A tryptophan on a helix of RecU, the Holliday junction resolvase of an unclassified Mycoplasma, lies beneath the β-sheet of the 69-residue minibinder followed here. All structures and changes in binding come from computation, not from measurement.

Target: MWVWKKRLNSGLWWELIINQTIRLYQDQKVALIHKLALETKIFKTERAKPFKRVTNALIFARSRADYYGLFQGRFIAFEAKSTIKNSWAVNQIKPHQLKYLLEVEQLGGISFCLVAFLTQTRFFVVPMTFLRQNRQSVYSLVQIEKVACETSLRYPGYLDLLSCVKKLTWHSSD

Starting binder: MQIEVKREKAKALLEALDAYFEKLGYQLSQLGDPDAGARHVFVNAFPSDSDEDDEDAEPPFQIFIEIRD

Backbone model:
């Protein structure tokens, strides 16, 4: 059970892990990956001293992919999704996001969905072959484990994401 | 800092870390739940007086806990 303390929420932890991962890759000069900024329109706030908390907003950006970049001369794009349950809802990927990832793959790029099971601290690179043919709305961790490449969380808090990405490019080149 | 602990002892370790750091003036943030089958637990310790507006604040301690079965 998650012990309640004054701490980052699960979404901020996921963002922290990804940011540390892509920064490490840039520092090591092995991949250049950026996060696409989202535009929002704020409708409602509440007082949360010393600031205001946004309680209602419209997201204008029709994000094609949350993350994009370059790895070994290939364009890479992916969505990052998370759950605190032991199951993941595939419909977290919006139709526009899925369409973009498919277009990237069709044009010879590398695309996938990076899925975090945050309470289990398990992370998966879900390939487009699964996402294209997915018929269920919700998949358990055990089901995802069978169809996805598990990536490892390494000290001090980054993912060994590129080992899974290499497997995707290896199959396509053969 | 990296620590390894058996799953059945992980909750006690996390409670001890929380108490230890609270006594030193730190608050903890935790990712991962040993009782939910987590293989790792991340802990960031922040000074209790740190403000979310402090743009230069970084956690002074990151504790990476590997859970053994």
């Amino acid at each position: 059970m998650w012990v309640w303390k004054k701490r980052l929420n699960s979404g901020l932890w996921w963002e922290l892990i990804i940011n540390q991962t892509i920064r490490l890759y840039q520092d090591q000069k092995v991949a250049l990956i950026h996060k696409l900024a989202l535009e929002t329109k704020i409708f409602k706030t509440e007082r949360a001293k010393p600031f205001k908390r946004v309680t209602n907003a419209l997201i204008f950006a029709r994000s094609r992919a949350d993350y994009y970049g370059l790895f070994q001369g290939r364009f890479i794009a992916f969505e990052a999704k998370s759950t605190i349950k032991n199951s993941w809802a595939v419909n977290q990927i919006k139709p526009h996001q899925l369409k973009y990832l498919l277009e990237v793959e069709q044009l010879g790029g590398i695309s996938f969905c990076l899925v975090a099971f945050l309470t289990q601290t398990r992370f998966f690179v879900v390939p487009m072959t699964f996402l294209r043919q997915n018929r269920q709305s919700v998949y358990s961790l055990v089901q995802i484990e069978k169809v996805a490449c598990e990536t490892s969380l390494r000290y001090p808090g980054y993912l060994d994401l590129l080992s899974c990405v290499k497997k995707l490019t290896w199959h396509s080149s053969d | 800092m990296q620590i390894e602990v058996k799953r059945e002892k992980a909750k006690a370790l996390l409670e001890a870390l929380d108490a230890y750091f609270e006594k030193l003036g730190y608050q903890l943030s935790q990712l991962g739940d040993p009782d939910a089958g987590a293989r790792h637990v991340f802990v960031n310790a922040f000074p209790s007086d740190s403000d979310e507006d402090d743009e230069d604040a970084e956690p002074p301690f990151q504790i990476f806990i590997e859970i053994r079965d």

That tryptophan, the target's W13, meets binder residues S29, L31, F42 and N44. To one side, a binder loop pairs its backbone with target T119 and Q120, while binder F64 rests on target L153 and Y155. Each step alters the baseline, the best binder so far.

The first step is D33->N + E52->Q. D33 shares a backbone hydrogen bond with target T119, and E52 has no lasting contact. The pair is not predicted to alter affinity appreciably, so the baseline stays. The pose shifts, but N33 keeps the bond, which needs no particular side chain, and Q52 remains free.

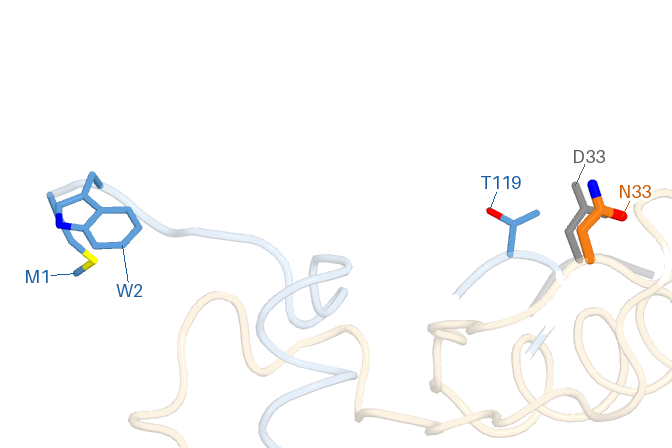
D33->N with target M1, W2 and T119; in close-ups the old side chain is gray, the new one orange and the target blue. In every panel, a dashed line is a polar contact in that particular model; the discussion ignores those that don't recur across predictions.

In Q30->T + A36->Q, the old glutamine grazes target W2, R7 and W13, and the alanine grazes T119 and Q120. This variant improves predicted binding and becomes the baseline. The T30 backbone hydrogen-bonds to target W13, Q36 lies against T119, and the binder's helix engages target W2. Threonine may steady its strand, though either change could be responsible.

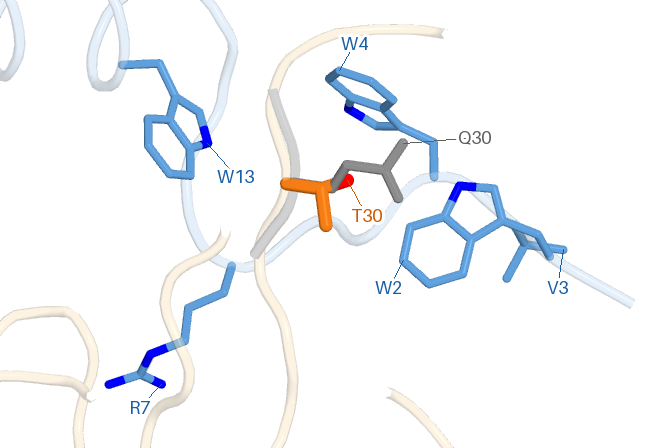
Q30->T with target W2, V3, W4, R7 and W13.

T30->Y + A38->Y replaces that threonine and an alanine resting on target Q120. The mutations severely compromise predicted affinity and are dropped. No reliable pose emerges; one or both rings may be too large for positions so close to the target.

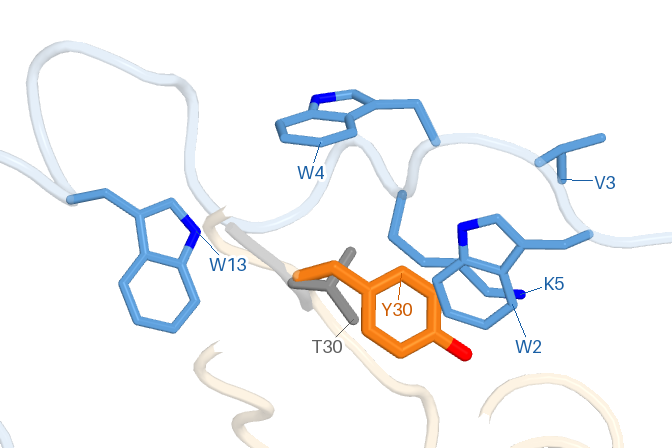
T30->Y laid onto the earlier pose, with target W2, V3, W4, K5 and W13.

Next is E15->S + G32->L + F46->L. Binder E15 contacts target W2 and hydrogen-bonds to its backbone, G32 skims W4, L118, T119 and T121, and F46 leans on R7. Probably, these changes leave the binder holding far less tightly, and they are discarded. The complex cannot be placed with confidence. One suspect is the lost glycine, which allows close approach and unusual backbone angles.

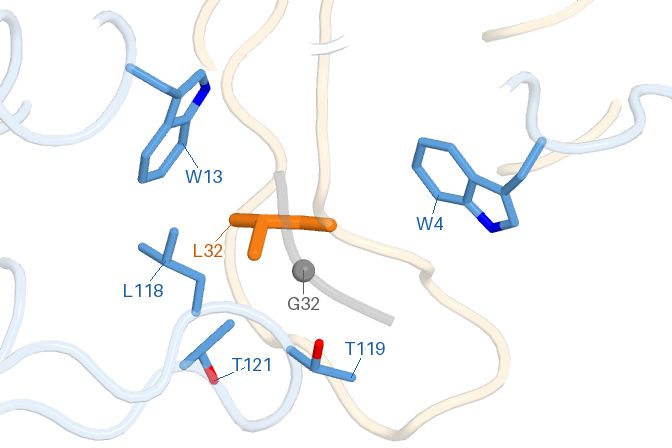
G32->L with target W4, W13, L118, T119 and T121.

Q36->A + F42->Q + F64->Y alters the residues covering, respectively, target T119, W13 and G157, and L153 through Y155. Predicted binding suffers greatly, and the baseline stands. A36 hardly reaches the target, Q42 retains only W13, and Y64 hydrogen-bonds to the L153 backbone but leaves R154. Binder S29 and N44 also lose interactions with W13. Adding polarity to a largely nonpolar patch is a plausible cause.

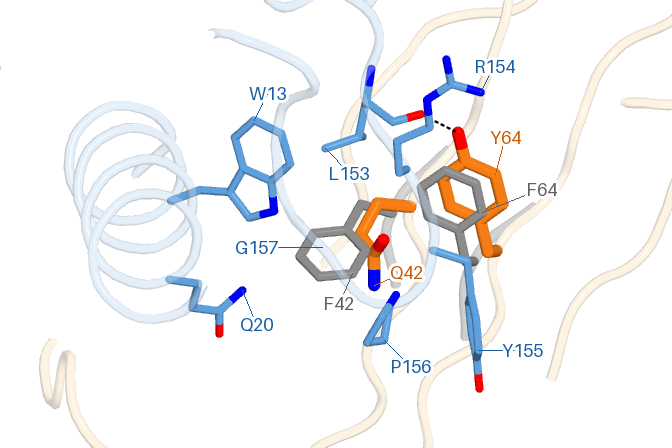
F64->Y + F42->Q with target W13, Q20 and L153 through G157.

E15->K + T30->V + S50->D changes three hydrogen-bonding residues, whose target partners are W2, W13 and R7. These changes do not noticeably alter computed affinity and are not kept. K15 and V30 make only glancing contact, while D50 forms a salt bridge with target R7. Gains and losses may cancel, or these bonds may matter little.

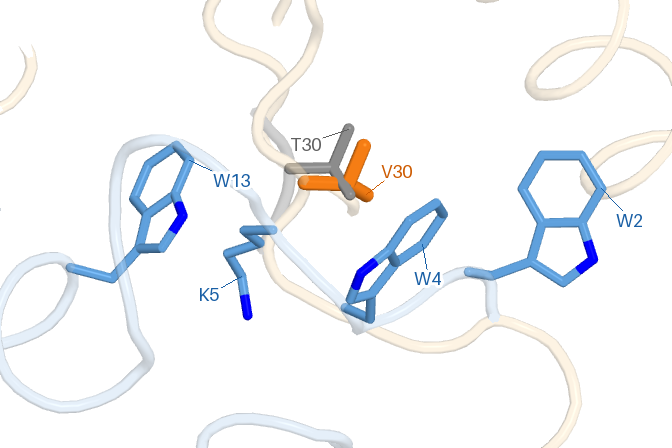
T30->V with target W2, W4, K5 and W13.

In D18->E + N44->F + S50->D, D18 starts against target W2 and salt-bridged to K5, N44 on W13, and S50 bonded to R7. The variant reduces predicted binding and is set aside. F44 still meets W13, but in a shifted pose neither E18 nor D50 holds a partner, and binder S29 loses its bond to W13. Those lost polar contacts may explain the decline.

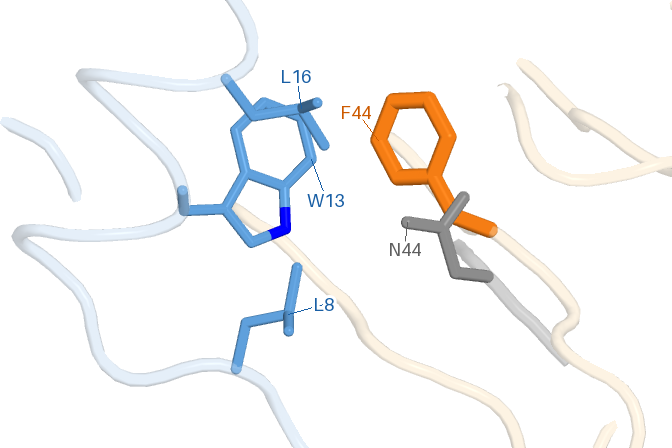
N44->F with target L8, W13 and L16.

K11->D + N44->R replaces a lysine on target W2 and the asparagine on W13. The mutations boost predicted affinity and enter the baseline. As the pose adjusts, D11 keeps W2 and hydrogen-bonds to target W4, while R44 spans W13 and L16. Arginine's long chain can cover nonpolar surface with its charge left exposed, and aspartate may suit the target's basic N-terminal segment. Their contributions are not separable.

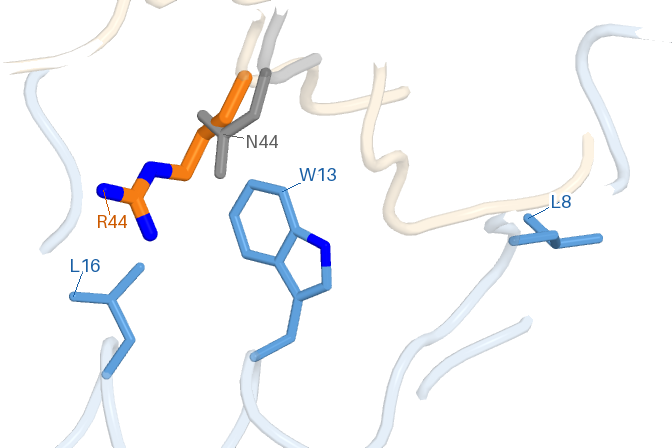
N44->R with target L8, W13 and L16.

D11->P + G32->I + R44->F replaces both newcomers and the glycine, whose backbone now bonds to target N9. The binder is expected to hold much less tightly, so the baseline remains. No dependable pose results. Proline may disturb the binder's helix, and both other positions have already figured in weaker variants.

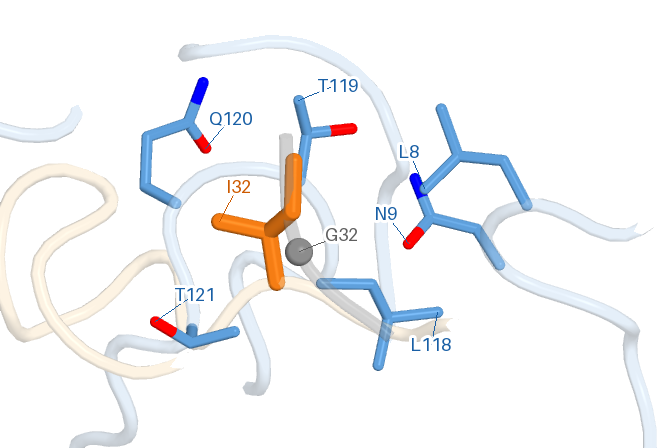
G32->I laid onto the earlier pose, with target L8, N9 and L118 through T121.

In F42->L + F46->Y + E55->I, F42 sits on target W13, T121 and L153, while the other two currently lack stable partners. Predicted binding improves, and all three are carried forward. In a shifted pose, L42 contacts target W13, I17 and L153, Y46 lies on R7 and L8, and I55 reaches L12 and E15. Broader nonpolar coverage likely outweighs the lost bond between binder D11 and target W4.

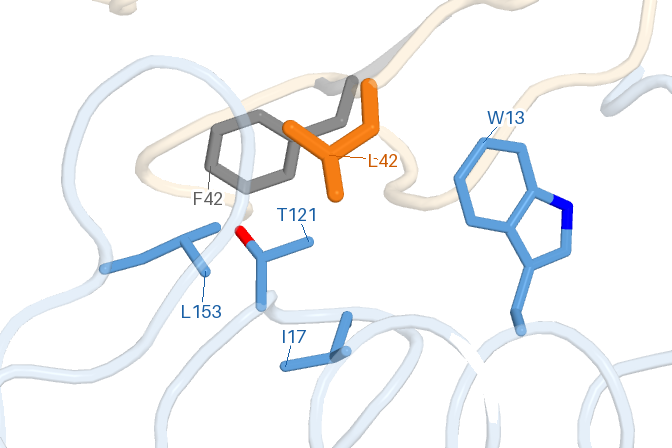
F42->L with target W13, I17, T121 and L153.

E15->D + Q62->L shortens the binder glutamate that grips target M1 and W2, and replaces a glutamine brushing Q20. Modelled affinity is essentially unaltered, as is the baseline. D15 bonds to the backbone of target V3 and W4, and L62 meets P156, but binder L42 leaves I17 and Y46 leaves L8. The new pose seems to trade contacts evenly.

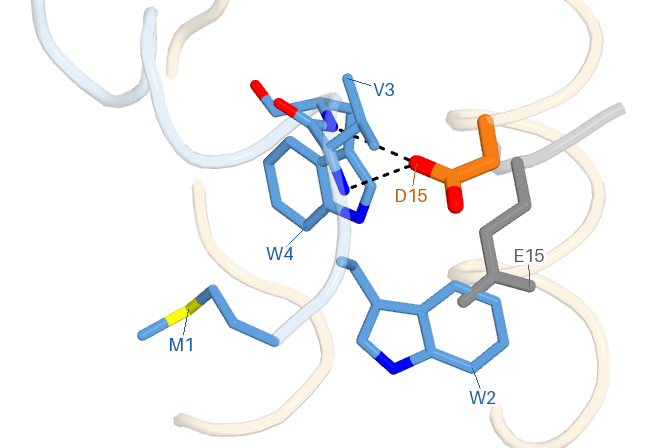
E15->D with target M1, W2, V3 and W4.

L31->Q + Q36->F + E52->P changes the leucine among target W13, L118 and T121, the glutamine on T119 and the glutamate on R7. The variant lowers predicted binding and is rejected. Q31 hydrogen-bonds to target N9 and the L118 backbone, F36 stays on T119, and P52 only skims G11 and L12. The new bonds may not repay the cost of burying an amide where leucine sat.

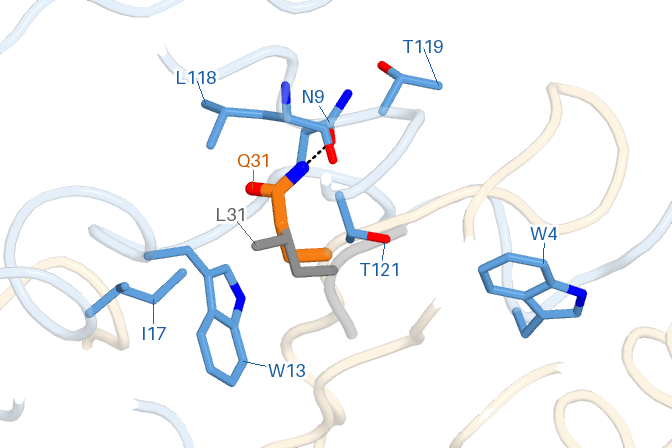
L31->Q with target W4, N9, W13, I17, L118, T119 and T121.

Q2->M + E52->F replaces residues lying against target Y155 and R7. The mutations spare predicted affinity without raising it, and are not adopted. M2 keeps Y155 and F52 finds no regular partner, suggesting that the glutamate's contact is dispensable.

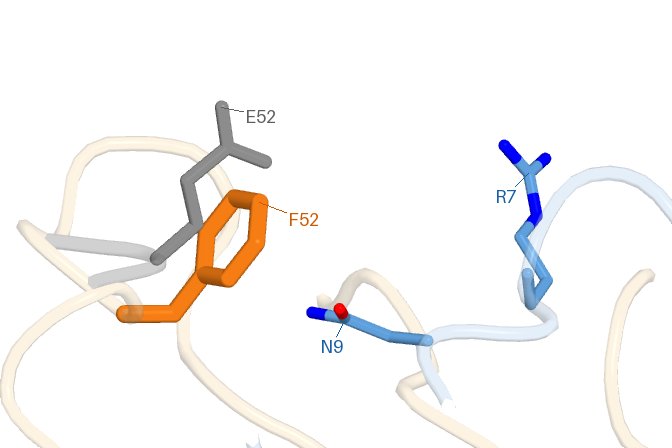
E52->F with target R7 and N9.

A38->Y + Y46->E + I55->L alters the contacts with target Q120, with R7 and L8, and with L12 and E15. In all likelihood the binder now holds far less tightly, and the baseline is retained. No credible pose is found. Tyrosine at 38 again accompanies a steep fall, hinting at crowding, though losing the ring at 46 may contribute.

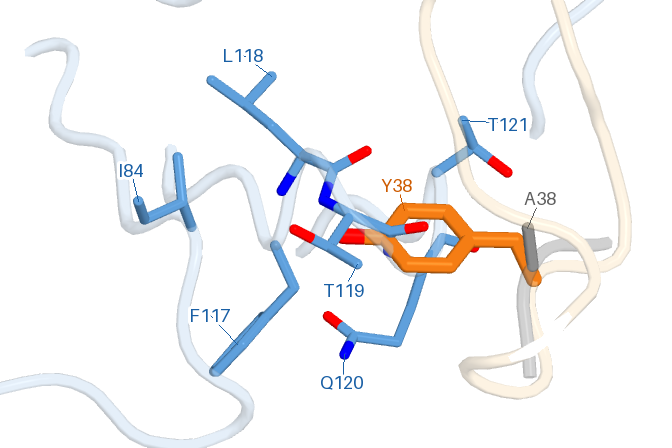
A38->Y laid onto the earlier pose, with target I84 and F117 through T121.

In L28->D + G32->A + R39->Y, L28 lightly touches target W2, K5 and R7, and G32 skims W4, L118, T119 and T121. R39 lies on target R122 and bonds through its backbone to Q120 and T121. Predicted binding suffers badly, and none is kept. The pose is too uncertain to assign blame, but even alanine may be too much at position 32.

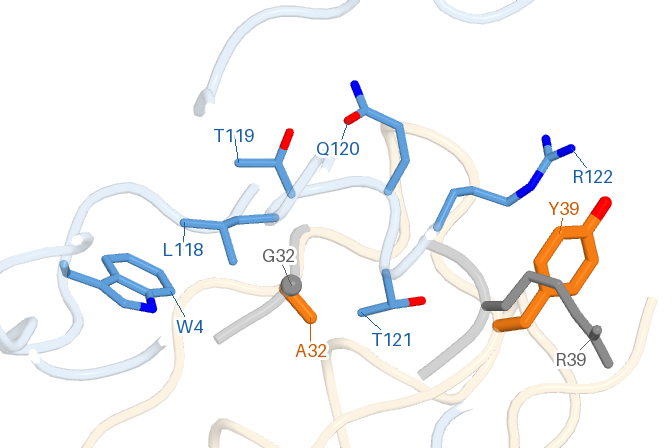
R39->Y + G32->A with target W4 and L118 through R122.

The best design carries K11->D + Q30->T + A36->Q + F42->L + N44->R + F46->Y + E55->I. It has a confidently modelled interface and is predicted to bind far better than the starting binder.

Final binder: MQIEVKREKADALLEALDAYFEKLGYQLSTLGDPDQGARHVLVRAYPSDSDEDDIDAEPPFQIFIEIRD

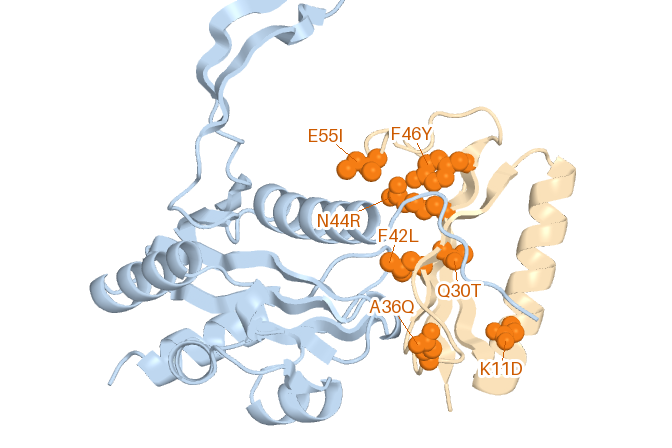
The final complex, target pale blue and binder pale orange, with side chains that differ from the start as orange spheres.

The predictions favor a binder that surrounds target W13, with leucines at 31 and 42, a hydrogen-bonding serine at 29 and a long arginine at 44. They favor extending this cover with tyrosine at 46 over target R7 and L8, isoleucine at 55 on L12, and phenylalanine at 64 along L153 through G157. Backbone hydrogen bonds from binder 33, 39 and 40 hold target T119 through T121. Acidic residues at binder 11, 15 and 18 face the target's N-terminal segment, although 15 tolerates even lysine in one combination.

Since the changes come in groups, the cautions are inferences. The predictions favor keeping glycine at 32, avoiding large rings at 30, 38 and 44, and keeping polar replacements out of 31, 42 and 64, even when they offer a new hydrogen bond.